# Shaping a minibinder against segregation and condensation protein B

The target is segregation and condensation protein B from Dictyoglomus, or possibly one domain of it. Proteins of this family help bacteria organize their chromosomes.

Target sequence: MREIRLIAKKQIEALIFIAEKPLYPEEIAKLLEMSVDEVEEVLKELKEEYENRGINLYKINGAYDFATSPEVAPVLWRYASRKRERLSKAALETLAIVYYHQPITKVEIETIRGAKVDSVLSTLLEKKLIKIVGRKETIGRPFLYGIGDEFYRYFTIEDEEELKK

Starting binder, 81 residues: SREERENRDRTLRMFRLLRENPELMDEEVAQAMYQVARIVLRYADPADKELKQAAAEFAEQAREIFAAANGGEPIEEYLRR

The two are predicted to dock like this:
Amino acid sequence: MREIRLIAKKQIEALIFIAEKPLYPEEIAKLLEMSVDEVEEVLKELKEEYENRGINLYKINGAYDFATSPEVAPVLWRYASRKRERLSKAALETLAIVYYHQPITKVEIETIRGAKVDSVLSTLLEKKLIKIVGRKETIGRPFLYGIGDEFYRYFTIEDEEELKK
Amino acid sequence: SREERENRDRTLRMFRLLRENPELMDEEVAQAMYQVARIVLRYADPADKELKQAAAEFAEQAREIFAAANGGEPIEEYLRR
């Protein structure tokens, strides 16, 4: 009896964990060939077991799902912010120079910044925040840089046409 | 030149869009557009009062948004680090 109950608890726990959406007790009961009352008893035990953890079992509109505890939200916020790569201060300054002065060459950018920009330009190109828009008609025919396709998406603006409205 | 006028007009529209829609401006957007405002105030035609005023007003708004998100730290001090 205890082993059967422990196996059912493990099964219910795992089903909720892998599910793409919250699960209703009726769905679980049908899948495991258990009564809804038996499933509800196991869910009550699981909810209590998870109550003081970093992940809790929640009942939302009659369905059950795992979610992170509010107690740990600050560290999760810091982790998620790290995944969205932020531009360095040098990269932001260089992006602003290209935005305002485009089309512009590397040497012209370096004159304005007073520093070499090879690595910053590489980063901005990789992120498609800037792009090569041509070559300047002068000795050496250096690349001209302009704002890239991802620039407006970086600022949650879909494209340049929204600015014209 | 035509390119300079296009850059000027686009920049002015961006300043106005963001001032009128502050919900578009998180800390990161505020930093980026603050740098644009600095470039405008330094390099724009001194006679272009409209653009320079918009840049100055935007810089103040960006400063407020950044400070609110960063416990009162002035954006100028942050950018110097």
């Amino acid at each position: 009896m205890r082993e059967i109950r422990l196996i059912a608890k493990k099964q219910i726990e795992a089903l909720i964990f892998i599910a793409e959406k919250p699960l209703y007790p009726e769905e679980i009961a049908k899948l495991l060939e258990m009564s809804v009352d038996e499933v509800e008893e196991v869910l009550k035990e699981l909810k209590e077991e998870y109550e003081n953890r970093g992940i809790n079992l929640y009942k939302i509109n009659g369905a059950y799902d795992f979610a992170t505890s509010p107690e740990v939200a600050p560290v999760l916020w810091r982790y998620a912010s790290r995944k969205r790569e932020r531009l360095s201060k040098a990269a932001l300054e260089t992006l602003a120079i290209v935005y305002y002065h485009q089309p512009i060459t590397k040497v012209e950018i370096e004159t304005i910044r007073g520093a070499k920009v090879d690595s910053v330009l590489s980063t901005l190109l990789e992120k498609k925040l800037i792009k090569i828009v041509g070559r300047k008609e002068t000795i050496g025919r250096p690349f001209l840089y302009g704002i890239g396709d991802e620039f407006y998406r970086y600022f949650t603006i879909e494209d340049e046409e929204e600015l014209k409205k | 030149s035509r390119e300079e006028r296009e850059n000027r007009d686009r920049t002015l529209r961006m300043f106005r869009l963001l001032r009128e829609n502050p919900e578009l401006m998180d800390e990161e957007v505020a930093q980026a557009m603050y740098q644009v405002a600095r470039i405008v105030l330094r390099y724009a035609d001194p006679a272009d009062k409209e653009l320079k005023q918009a840049a100055a007003e935007f810089a103040e708004q960006a400063r407020e948004i950044f400070a609110a998100a960063n416990g009162g730290e002035p954006i100028e001090e942050y950018l110097r680090r």

The site combines a helical stretch of the target, from Lys89 to His101, with neighbouring loop residues and a region near the C-terminus that includes Phe155, Ile157 and Leu163. The binder meets it mainly with helices 1 and 2. All structures and outcomes here are computed by a prediction model, and real binding may differ. Each round makes substitutions in the binder and compares the result with the running best.

## The first loop and helix 1

What happens with p.Leu24Met, in the binder's first loop, where leucine only grazes target Thr156? Predicted binding is essentially unchanged, so the starting design stays. Methionine brushes target Phe155 and Thr156, and binder Arg13 gains a hydrogen bond to the backbone of target Leu163. Such a glancing position probably cannot tell two similar hydrophobic side chains apart.

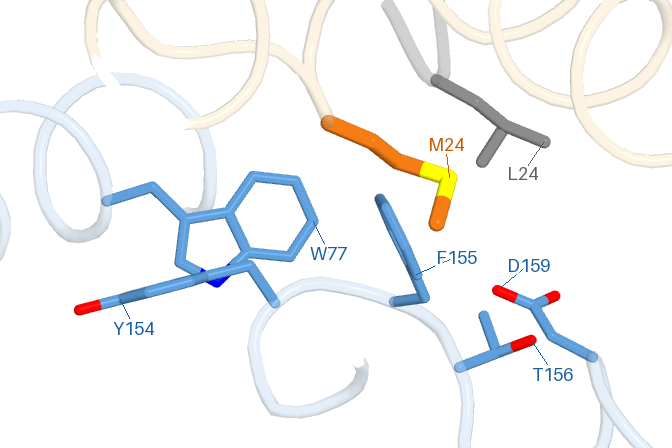
The p.Leu24Met substitution near target Phe155 and Thr156, with the old side chain gray, the new one orange and target residues blue. The close-ups each come from a single predicted structure, whose polar contacts are dashed; the text goes by what most predictions agree on, which may be fewer bonds.

And p.Glu23Gln + p.Met25Leu, at two loop positions with no steady hold on the target? The pair is predicted to strengthen binding and becomes the running best. Neither new residue makes steady contact either, but binder Leu17 now packs against target Leu163, and binder Glu28 hydrogen-bonds to the backbone of target Leu87. The loop may position its neighbours better, though neither substitution can be credited alone.

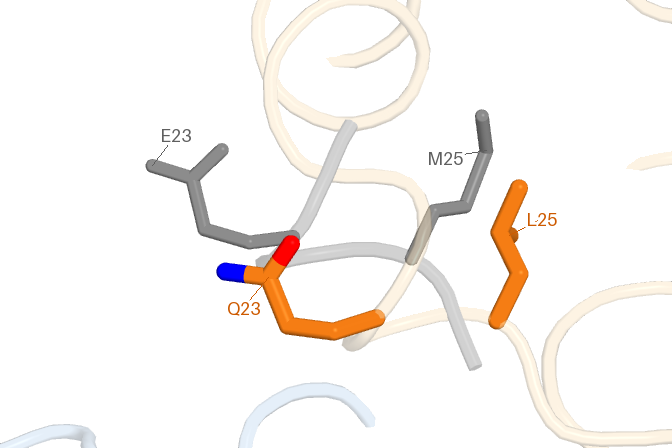
The p.Glu23Gln + p.Met25Leu substitutions, with no target residue near enough to draw.

Consider p.Glu3Arg + p.Arg13Glu in helix 1, where Glu3 rests on target Pro103 and Arg13 skims target Lys165. What does trading their charges do? It brings a predicted loss and is dropped. Arg3 still meets Pro103 and Glu13 packs on target Leu163, but binder Leu17 shifts from Leu163 to target Ile157, and binder Glu28 loses its salt bridge to target Arg84. These indirect changes may explain the loss, which could stem from either substitution.

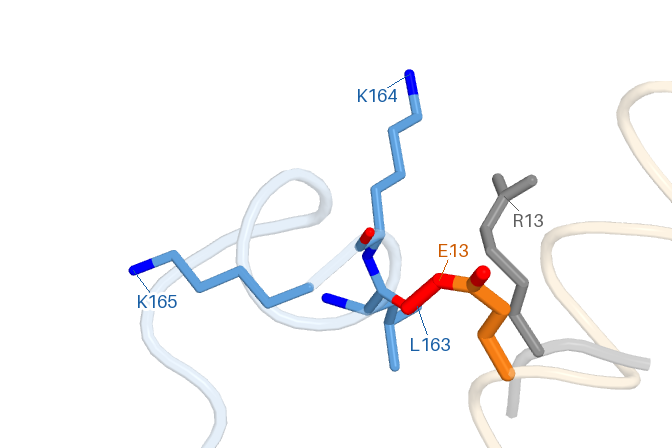
The p.Arg13Glu substitution beside target Leu163, Lys164 and Lys165.

## Helix 3 and the binder's tail

Does p.Gln61Leu matter, given that this helix 3 glutamine has no lasting target contact? The prediction hardly moves, and Gln61 stays. Leucine makes no steady contact either, so its hydrophobic surface presumably has nothing on the target to cover.

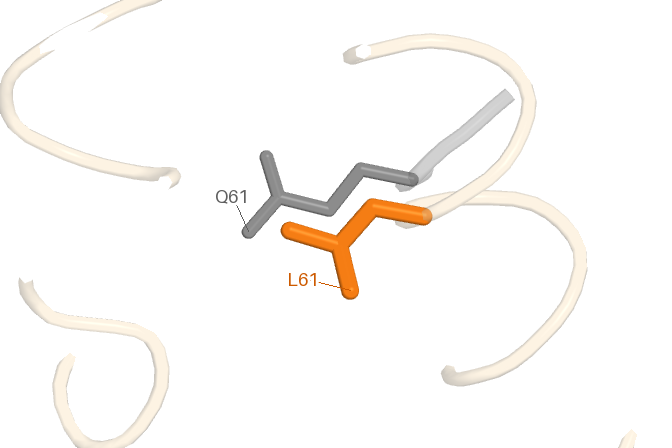
The p.Gln61Leu substitution, with no target residue within drawing distance.

What about p.Arg81Lys, at the terminal residue whose backbone hydrogen-bonds to target Lys89? The variant is predicted to bind about as tightly and is not kept. Lysine retains the positive charge but only brushes Lys89, suggesting that this hydrogen bond contributes little.

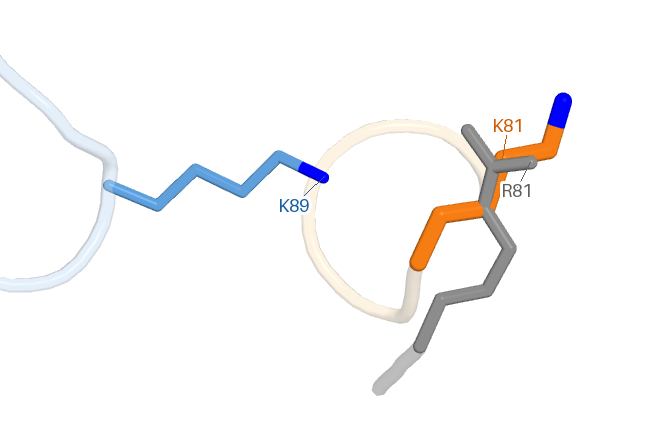
The p.Arg81Lys substitution next to target Lys89.

## Helix 2 and its surroundings

Binder Val29, in helix 2, packs against target Phe155. How does p.Val29Leu fare? It gives a large predicted gain and becomes the running best. Leucine reaches both Phe155 and target Ile157. Binder Ala32 loses touch with Phe155, while binder Ile39 adds packing on target His101 and binder Arg13 hydrogen-bonds to the backbone of target Lys165. The longer side chain probably fills this hydrophobic patch more completely, and leucine also suits a helix better than β-branched valine.

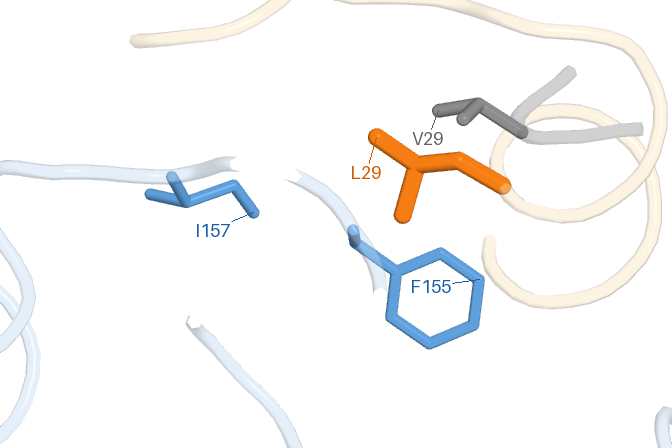
The p.Val29Leu substitution with target Phe155 and Ile157, the old binder overlaid on the new pose.

Binder Glu28 forms a salt bridge with target Arg84, hydrogen-bonds to Tyr154 and the Leu87 backbone, and packs on Arg86, Leu92 and Tyr154. Binder Ala44, in a loop, grazes target Tyr100. What follows from p.Glu28Lys + p.Ala44Val? The variant is predicted to bind far more weakly and is discarded. Lys28 keeps only the Tyr154 packing and puts a positive charge near Arg84, while Val44 still just grazes Tyr100. Helix 1 also loses packing on target Tyr99 and Leu163. Charge reversal is the likelier cause, although it is not tested alone.

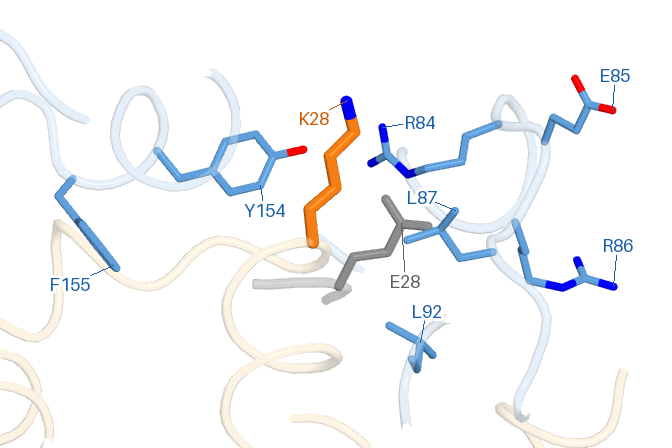
The p.Glu28Lys substitution among target Arg84, Arg86, Leu87, Leu92 and Tyr154.

Binder Leu51, in helix 3, makes only slight contact with target Tyr100. What should we expect of p.Leu51Lys? The predicted loss is large, so leucine stays. The model cannot place this variant with confidence, leaving no contacts to interpret. One possibility is that Leu51 supports the binder's own hydrophobic core, where a charge would be costly.

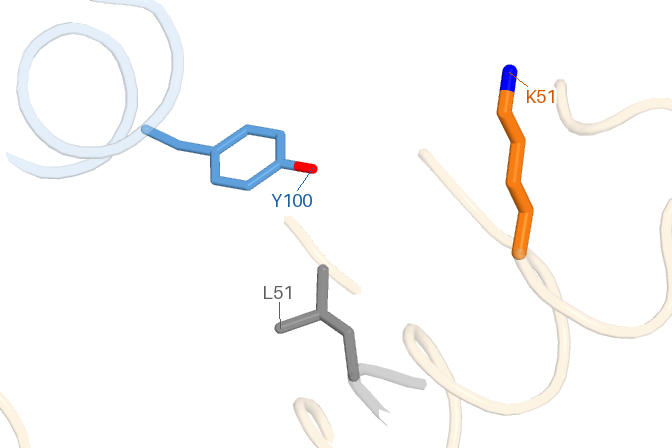
The p.Leu51Lys substitution near target Tyr100, the variant overlaid on the earlier design's pose.

Further along helix 3, Ile65 has no consistent target partner. Does p.Ile65Leu make a difference? Predicted binding stays level, and the running best stands. Leu65 packs on target Trp77, and binder Gln23 and Ala68 reach target Tyr58 and Pro74, respectively. These contacts lie outside the main site and apparently add little.

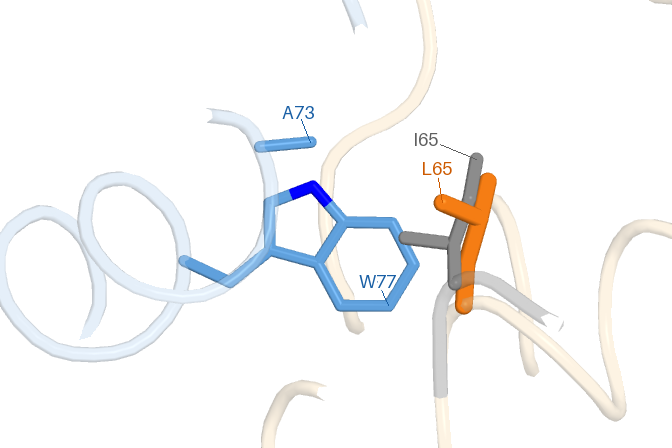
The p.Ile65Leu substitution near target Ala73 and Trp77.

Binder Asp26, in the first loop, forms a salt bridge with target Arg84. Binder Arg81 has its backbone hydrogen bond to target Lys89, though their like charges sit close. Where does p.Asp26Lys + p.Arg81Trp lead? It is predicted to weaken binding sharply and is set aside. Lys26 merely brushes target Trp77, and Trp81 barely reaches target Glu93. Binder Glu28 loses its hydrogen bond to target Leu87, and binder Arg10 lets go of target Tyr99. Removing an acid beside Arg84 is a plausible cause, but the bulky tryptophan may share the blame.

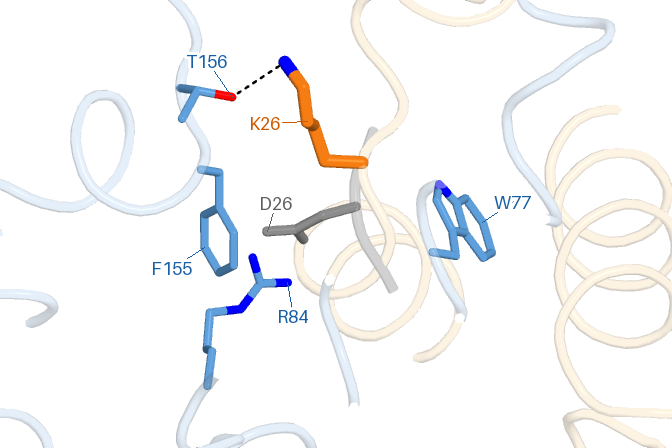
The p.Asp26Lys substitution with target Trp77, Arg84, Phe155 and Thr156.

What of p.Glu27Asp, which shortens a helix 2 acid that now only skims target Arg86? There is no clear predicted change, and Glu27 is retained. Asp27 forms a salt bridge with Arg86 and packs on target Trp77. The bridge may be too exposed to water to yield a net benefit.

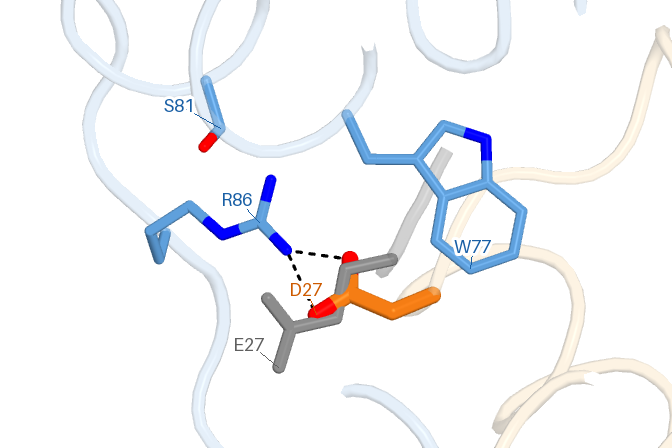
The p.Glu27Asp substitution near target Trp77, Ser81 and Arg86.

## Along helix 1 and across to helix 2

Binder Glu20, late in helix 1, holds no steady contact with the target. How does the complex respond to p.Glu20Arg? The model predicts much weaker binding, and the substitution is rejected. The binder shifts its pose, with Arg20 forming a salt bridge to target Asp65 and hydrogen bonds to target Ile16 and Thr68. Meanwhile binder Thr11 leaves target Tyr100, and binder Arg13 loses hydrogen bonds to target Glu162 and Lys165. The added positive charge may favor a competing placement whose contacts do not repay those lost.

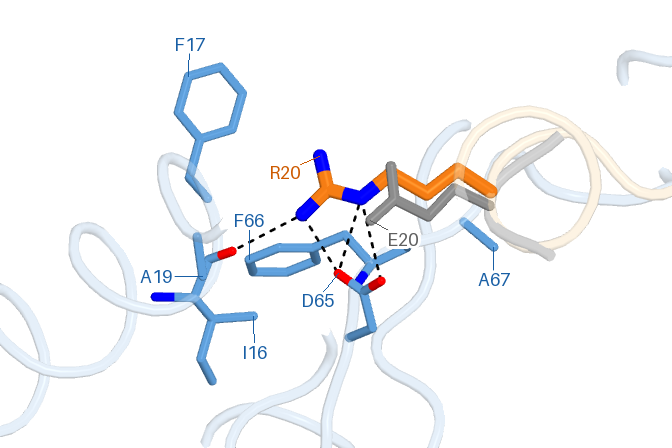
The p.Glu20Arg substitution near target Ile16, Ala19 and Asp65, the old binder overlaid on the new pose.

In the running best, binder Arg13 hydrogen-bonds to the backbones of target Glu162, Leu163 and Lys165, and packs on the latter two. What does p.Arg13His do? Predicted binding is much the same, and arginine stays. His13 only grazes target Glu160, and binder Leu17 loses its packing on Leu163. The target's tail may be mobile enough that holding it is worth little.

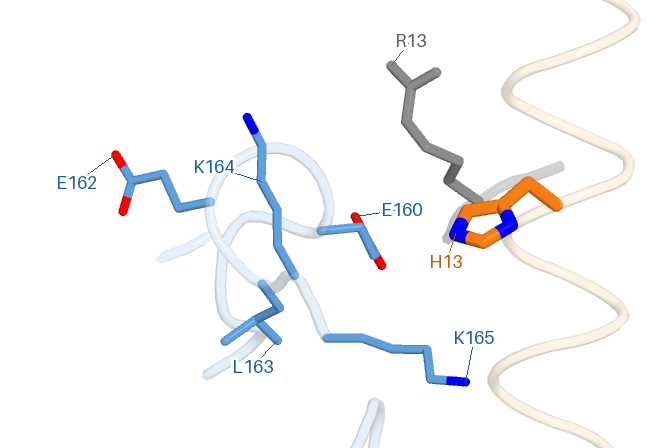
The p.Arg13His substitution beside target Glu160 and the stretch from Glu162 to Lys165.

Does p.Arg2Leu register, at the start of helix 1 where arginine has no steady target partner? It yields neither a clear predicted gain nor a loss, and is not carried forward. Leucine finds no partner either, so this position probably lies outside the interface.

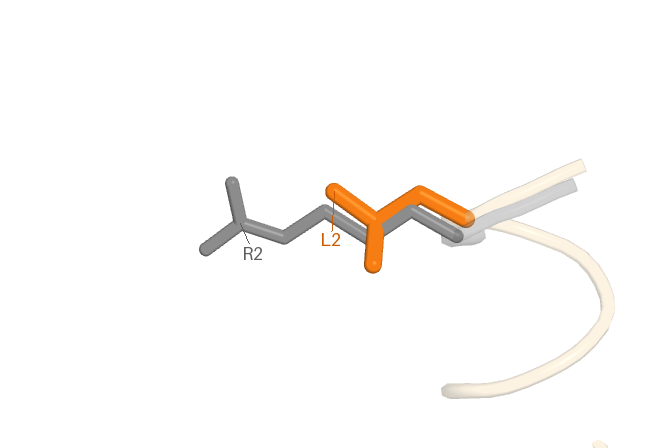
The p.Arg2Leu substitution, with no target residue close enough to show.

Binder Glu3 rests on target Pro103, while binder Ile39, in helix 2, packs on target Ala96, Ile97, Tyr100 and His101. What comes of p.Glu3Lys + p.Ile39Val? The pair is predicted to weaken binding and is left behind. Lys3 still meets Pro103, but Val39 keeps only Tyr100, and binder Arg10 loses its hydrogen bond to the backbone of target Tyr99. The smaller valine probably underfills its pocket. Yet both variants with a positive residue at position 3 show predicted losses, so that charge may also count.

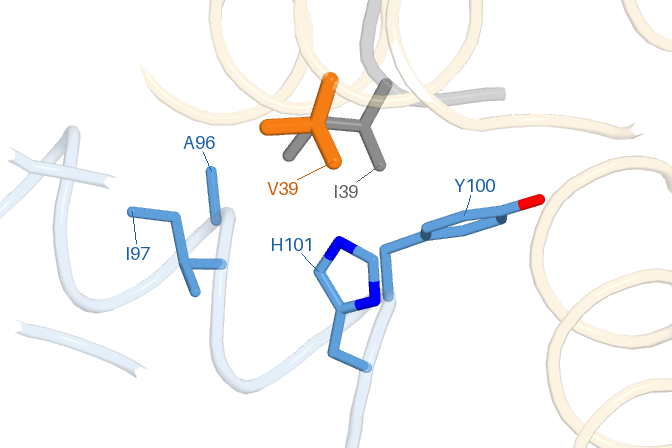
The p.Ile39Val substitution against target Ala96, Ile97, Tyr100 and His101.

## The assembled interface

The best design overall carries p.Glu23Gln + p.Met25Leu + p.Val29Leu. It is predicted to bind far more tightly than the start, and its interface is modelled with confidence.

Final binder: SREERENRDRTLRMFRLLRENPQLLDEELAQAMYQVARIVLRYADPADKELKQAAAEFAEQAREIFAAANGGEPIEEYLRR

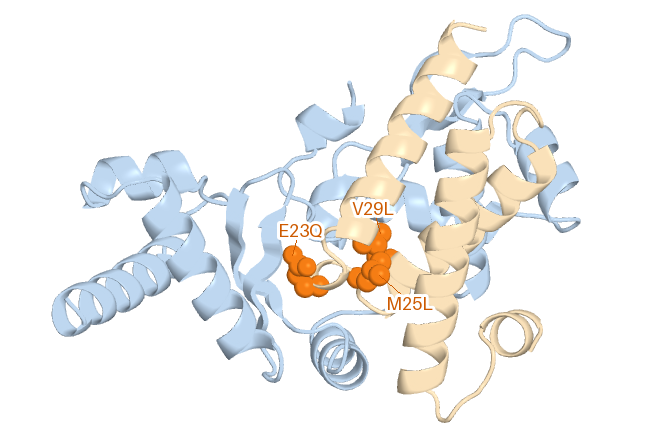
The whole final complex, with the target pale blue, the binder pale orange and side chains that differ from the start as orange spheres.

What does this target want from a binder? The predictions favor well-fitted hydrophobic side chains along helix 2. The clearest case is leucine at position 29, against target Phe155 and Ile157. Isoleucine at 39 appears to suit the pocket from target Ala96 to His101. Binder Asn7, Arg10, Thr11, Met14, Val36 and Val40 cover target Tyr99 and Tyr100 with packing and hydrogen bonds, though none is tested by substitution.

The predictions also favor acids at binder positions 26 and 28, facing target Arg84, and Gln23 with Leu25 in the loop, although this evidence comes from paired substitutions. They argue against lysine at 51 and arginine at 20 and, less certainly, against positive charge at 3, 26 or 28 and a smaller residue at 39. Extra contacts at the rim, such as those to target Trp77, bring no predicted gain.